# A minibinder against YoeB, variant by variant

The starting design was a 94-residue helical minibinder set against the putative mRNA interferase YoeB from Gammaproteobacteria.

Target sequence: MYQLKVTDKFNADLDKIEKTNKKLLRKIDNLLIDTKQNPRTGIGKPERLKYYSTREIYSRRIDREHRLVYEILEDKTIVILLTAFGHYSSNSKYIAKIV

Starting design: GPTKEEKKVEKEVKKLPPEDKKLLKDFIDVAIDVGELLSKENLSEEDYDKLQDLMVAFDAGIFLVLNKENMSKEIKKSAKDTRKVLVEVFKRLR

Co-folded model of the target and the binder:
């Protein structure tokens, strides 16, 4: 079982989600439990990022627009929680145009 | 030709270990790919799928670069400026 380590960025992302879409917190908790046990397989369709190939970084789906992103440090049996990224795609409201 | 700031960033990049140079290269490649998709007049369904994956990588890359001790203040500022540029391009797509 891996030890989870949180980052300031991840905590800030969770705070934002709690304020805007609190129901996702339960899904995130389930993903974190599963990630602790199996960081490369399981729920949320874990996929290794195509970039940053010298690092072992995975994403899991929280919902259509949100991803749980983390790095695996196998030699230390640690998973570092990097971001709970919110997707910008069909909706640019967060980056709203300056008019 | 490169500005004084650009020359300073290039000098700092040359000092980096190969691993950190690769991290920066990957981040820059992601940023370029995002910019190319955002510059298209019409995005296909495949383009939107690619953009989704690229935006995840971009967000992670900002974090990775800003939290790497070997990255100088100049390199970190360049990464932040890249984010600002892409945000402005993104705003023009509506």
């Amino acid at each position: 079982m891996y030890q989870l380590k949180v980052t300031d960025k991840f905590n800030a992302d969770l705070d934002k989600i709690e304020k805007t879409n609190k129901k996702l917190l339960r899904k995130i908790d389930n993903l974190l439990i599963d990630t602790k046990q199996n960081p490369r397989t399981g729920i949320g369709k874990p996929e290794r990022l195509k970039y940053y190939s010298t690092r072992e970084i995975y994403s899991r789906r929280i919902d259509r627009e949100h991803r749980l992103v983390y790095e695996i440090l196998e030699d230390k049996t640690i998973v570092i929680l990097l971001t709970a990224f919110g997707h910008y795609s069909s909706n640019s409201k967060y980056i709203a145009k300056i008019v | 030709g490169p500005t004084k700031e650009e020359k300073k960033v290039e000098k700092e990049v040359k000092k980096l270990p190969p691993e950190d140079k690769k991290l920066l290269k990957d981040f820059i490649d992601v940023a370029i790919d995002v910019g190319e998709l955002l510059s298209k007049e019409n995005l296909s369904e495949e383009d939107y799928d690619k953009l989704q994956d690229l935006m995840v990588a971009f967000d992670a890359g900002i974090f990775l670069v800003l939290n790497k001790e070997n990255m100088s203040k100049e390199i970190k500022k360049s990464a932040k400026d890249t984010r600002k540029v892409l945000v402005e391009v993104f705003k023009r797509l509506r």

The binder's helix 2 lay along the target loop carrying Y51 and Y52. Helix 3 touched the same loop and crossed the target's strands at R67, L82 and F85, with binder D59 forming a salt bridge to target K9. Helix 4 rested on target Y88 and I95.

All structures here were computed, and every statement about binding rests on a predicted score for the interface, not on a measurement. Residues belong to the binder unless marked as target or YoeB.

## Q52→S

In helix 3, Q52 hydrogen-bonded to the backbone of target R64. With serine there, the variant scored level with the start and was not kept. S52 only grazed target R67, which suggested that the original hydrogen bond contributed little.

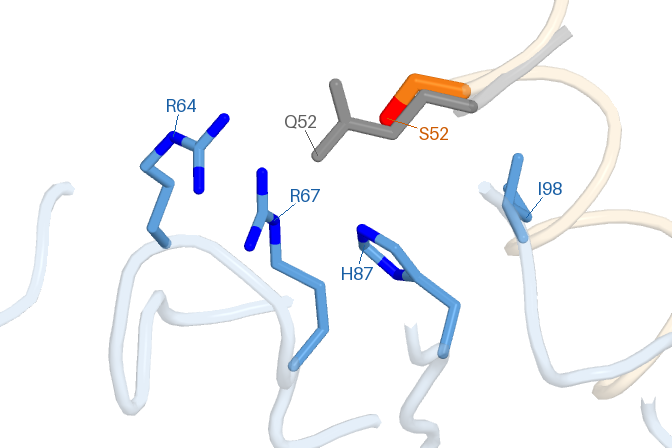
Q52→S near target R64 and R67, with the old side chain gray, the new one orange and target residues blue. Dashes in these pictures mark polar contacts in a single prediction; the text follows the consensus of the predictions, so the two can differ.

## V56→R and E88→T

V56 in helix 3 packed against target R67 and F85, while E88 in helix 4 had no consistent partner. The double mutant scored below the start and could not be placed reliably on YoeB. A long, positive side chain beside target R67 may have caused crowding and repulsion, though the mutations were not tested separately.

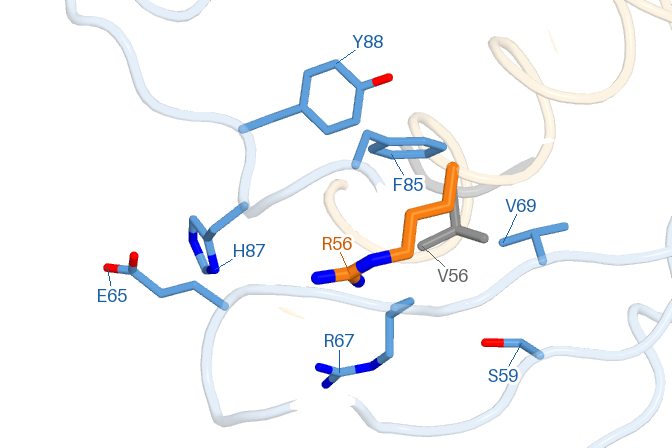
V56→R among target R67, V69 and F85.

## A57→V and E88→Q

A57 in helix 3 sat against target Y51, its backbone hydrogen-bonded to target Y52; E88 lacked a lasting contact. Predicted affinity was lower with this pair, so the start remained the working design. No dependable binding geometry emerged. Branched valine may have crowded the tyrosines, but an effect of E88→Q could not be excluded.

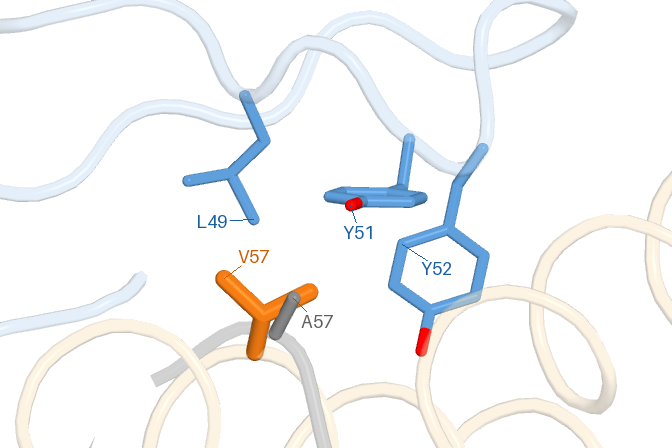
A57→V beside target L49, Y51 and Y52.

## R83→F

R83 in helix 4 only brushed target Y88. The phenylalanine variant scored far above the start and became the working design. F83 itself still only brushed that tyrosine. Elsewhere, D59 gained a hydrogen bond to target Y88, G61 lost its backbone bond to target Y52, and F90 left target I95. These contacts did not readily explain so large a gain; the effect may have been indirect, through the seating of helix 4.

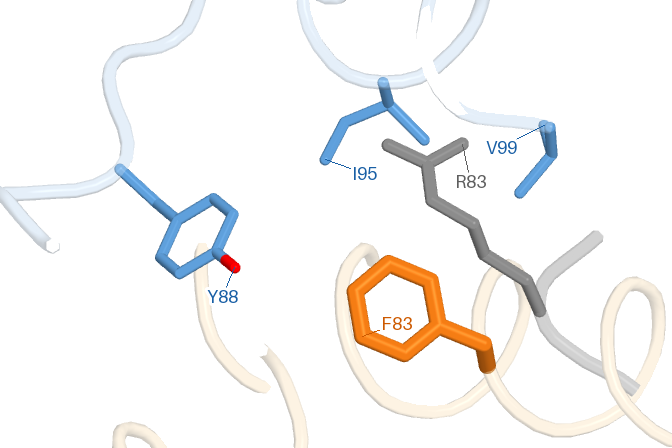
R83→F with target Y88, I95 and V99.

## K91→Q

Late in helix 4, K91 hydrogen-bonded to the backbone of target S89 and touched target S90. Glutamine left predicted affinity essentially unchanged, and lysine stayed. Q91 bonded to the backbone of target Y88 and lay against target Y88 and I95, apparently trading one set of contacts for another of similar worth.

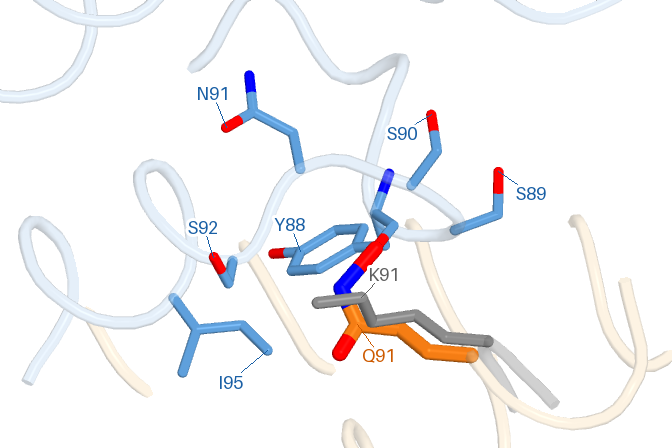
K91→Q alongside target Y88, S89, S90 and I95.

## D26→R and Q52→M

D26 in helix 2 leaned on target Y52 and hydrogen-bonded to its backbone, while Q52 bonded to the backbones of target R64 and E65. Together the mutations scored far below the working design and were dropped. The modelled complex was too uncertain to assign contacts. Arginine cannot accept a backbone hydrogen bond as aspartate can, but either mutation might have been responsible.

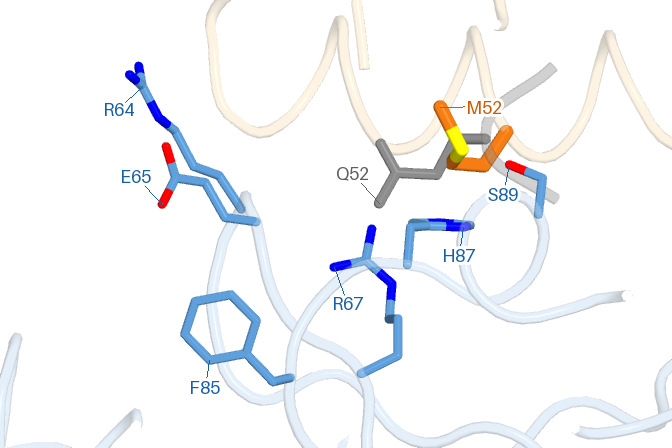
Q52→M near target R64, E65 and R67.

## D29→F

D29 in helix 2 had no persistent contact with YoeB. Predicted affinity fell with phenylalanine, and the mutation was discarded. F29 found no partner either, so the contacts offered no explanation. In general, an exposed aromatic ring is less favorably solvated than a carboxylate.

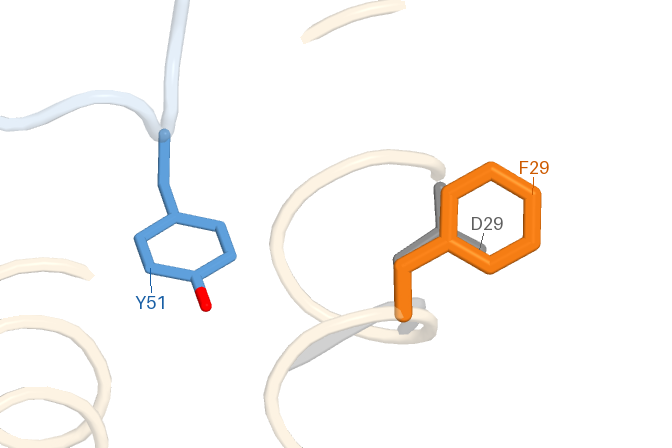
D29→F and target Y51.

## F90→W

F90 in helix 4 rested on target Y88. Tryptophan scored about the same and was not adopted. The larger ring reached target F85 as well as Y88, while Q52 lost its bond to target R64. The site seemed to tolerate extra aromatic bulk without rewarding it.

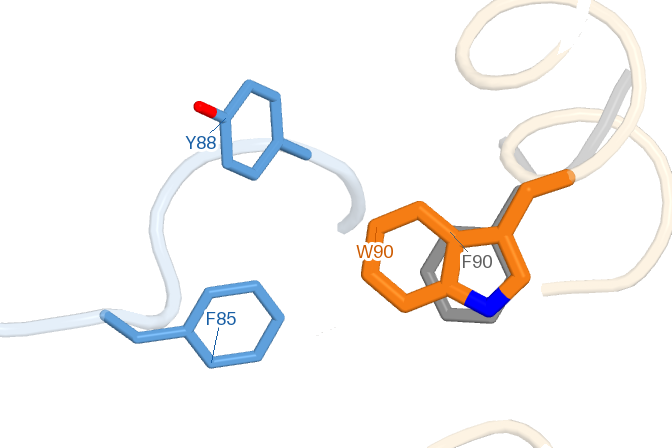
F90→W next to target F85 and Y88.

## D59→M

Besides its salt bridge to target K9, D59 hydrogen-bonded to target Y88 and packed against target F85 and Y88, although it lay close to the like charge of target D13. Methionine gave a much lower predicted affinity, so aspartate was retained. M59 kept only the contact with target F85. The lost polar interactions probably outweighed any relief from charge repulsion.

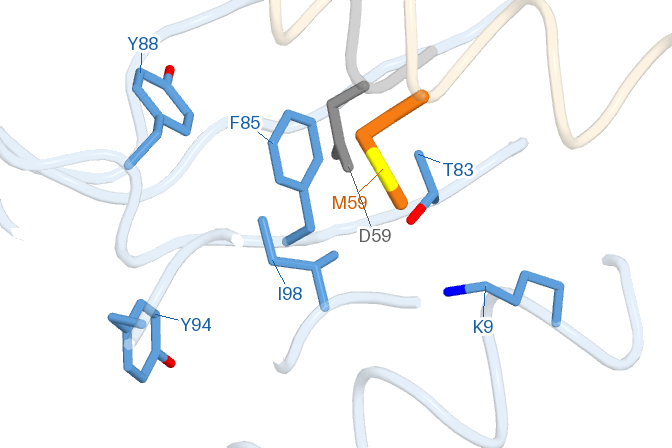
D59→M among target K9, F85 and Y88.

## F27→V and K91→I

F27 in helix 2 made only glancing contact with target Y52, and K91 still engaged target S89 and S90. This variant scored above the working design, and both mutations were carried forward. V27 settled against target Y52, I91 met target Y88, S92 and I95, and F83 reached target I98. Better nonpolar fit may have more than offset the hydrogen bonds lost from D26 to target Y52 and from Q52 to target R64. Neither mutation could be credited alone.

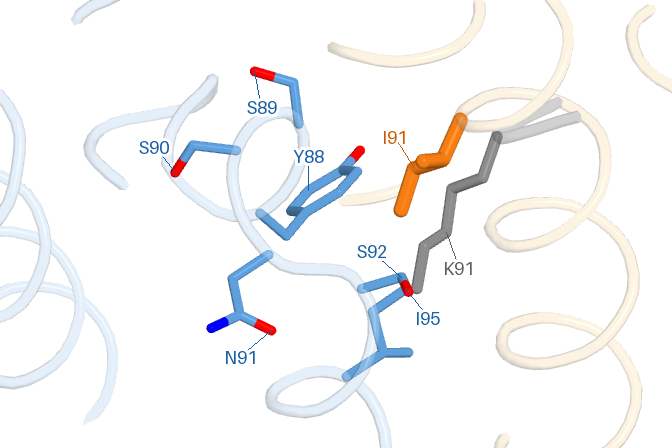
K91→I with target Y88, S92 and I95.

## A57→L

The methyl group of A57 lay against target Y51, with its backbone bonded to target Y52. Leucine put the variant far below the working design and was rejected. L57 kept those contacts and added target L49, but M55, V56 and D59 all lost touch with target F85. The extra bulk probably levered helix 3 away from that ring, consistent with the earlier variant containing A57→V.

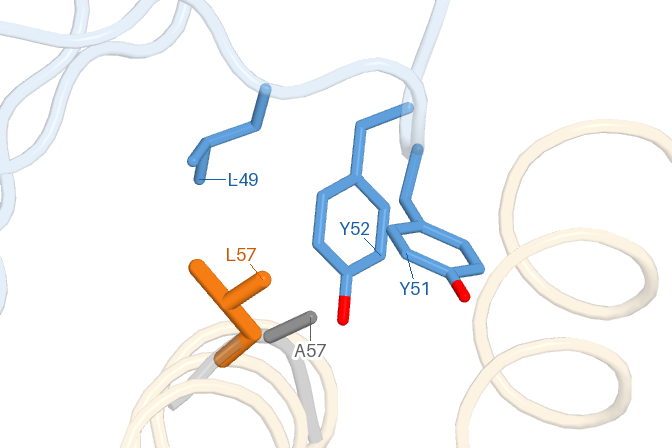
A57→L against target L49, Y51 and Y52.

## V27→A

The recently introduced V27 packed against target Y52. Trimming it to alanine lowered predicted affinity, so valine stayed. A27 scarcely reached the tyrosine, and L66 lost contact with target I98. Since phenylalanine had also made little contact here, an intermediate size seemed to fit best.

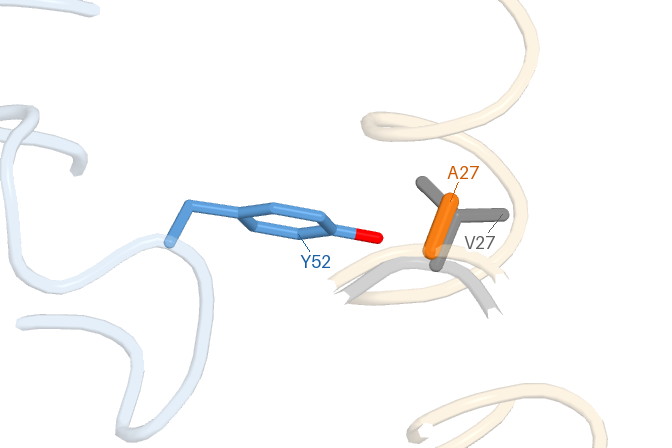
V27→A beside target Y52.

## L66→W

L66 in helix 3 touched target I98. The tryptophan variant scored below the working design and was set aside. W66 held no stable contact with YoeB, suggesting that the broad, rigid ring could not occupy the space leucine had used.

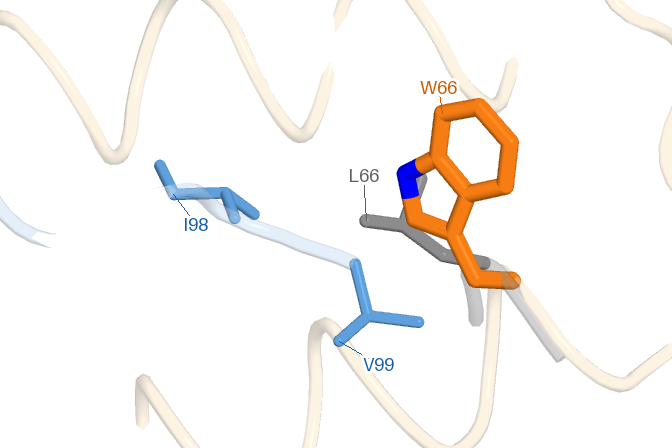
L66→W near target I98 and V99.

## V56→A

V56 still sat over target R67 and F85. Predicted affinity was higher with alanine, and this variant became the working design. A56 kept both contacts. Elsewhere, D26 regained its bond to the backbone of target Y52, D29 met target Y51, and E45 formed a salt bridge with target R64, although some contacts of Q52, L66 and I91 were lost. A smaller side chain may have let the binder seat more closely, which would also fit the lower ranking of the variant containing V56→R.

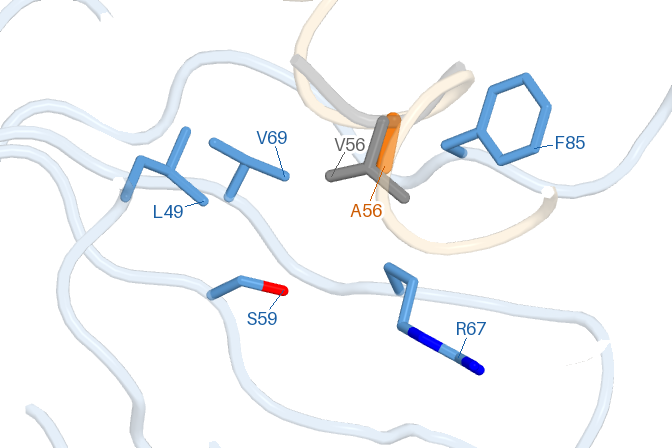
V56→A among target R67, V69 and F85.

## K84→I

K84 in helix 4 lay against target I98. Isoleucine scored on a par with it, and the working design was left alone. I84 touched target I95 instead, while V87 lost target I98 and D59 picked up a hydrogen bond to target Y88. The gains and losses appeared to cancel.

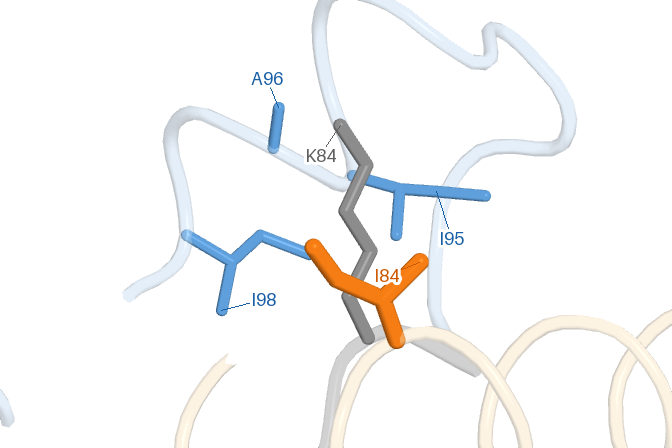
K84→I with target I95, A96 and I98.

## M55→Y

M55 in helix 3 packed against target F85. With tyrosine, predicted affinity was lower, and methionine was kept. Y55 contacted target G86 and Y88 instead, and A56 and D59 also came away from target F85. As with A57→L, a bulkier residue probably disturbed the packing around that ring.

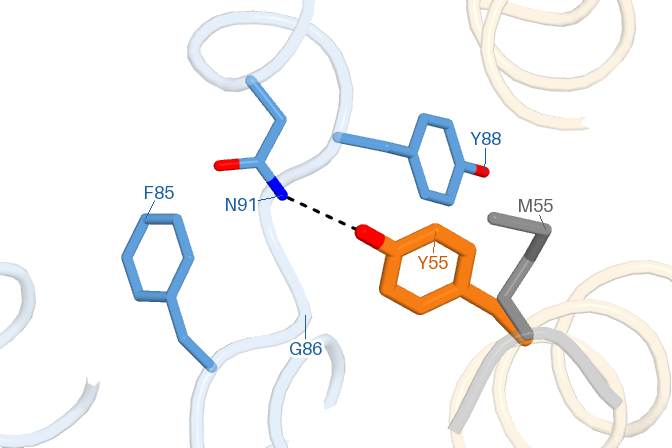
M55→Y beside target F85, G86 and Y88.

## The design with F27→V, V56→A, R83→F and K91→I

The best design overall carried these four mutations. It scored far above the start, and its interface was predicted with confidence.

Final sequence: GPTKEEKKVEKEVKKLPPEDKKLLKDVIDVAIDVGELLSKENLSEEDYDKLQDLMAAFDAGIFLVLNKENMSKEIKKSAKDTFKVLVEVFIRLR

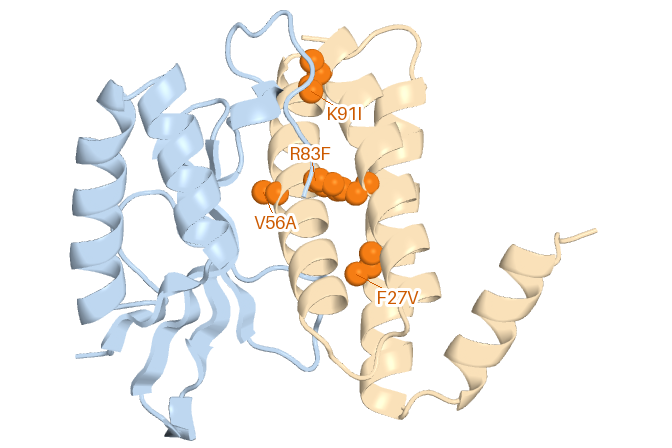
The final complex, with YoeB pale blue, the binder pale orange and side chains that differ from the start as orange spheres.

## What YoeB wants from a binder

The predictions favored a helix 3 seated closely across target F85 and the target's Y51–Y52 loop. That meant alanine at 56 and 57, flexible methionine over tyrosine at 55, and aspartate at 59 to pair with target K9. Leucine was preferred to tryptophan at 66. In the final model, E45, D49 and D53 also paired with the arginine patch of target R61, R64 and R67, though those binder positions were never varied.

On the flanks, the favored side chains were largely nonpolar: valine at 27 against target Y52, and phenylalanine at 83 and isoleucine at 91 toward the surface formed by target Y88, I95 and I98. R83→F gave the only large gain, while isoleucine at 91 was introduced only together with F27→V. Positions 52, 84 and 90 each tolerated a substitution without benefit.

The predictions argued against added bulk at 55–57, loss of the carboxylate at 59, an aromatic ring at 29, and the combination of D26→R with Q52→M. New contacts did not raise predicted affinity when they came at the expense of packing on target F85.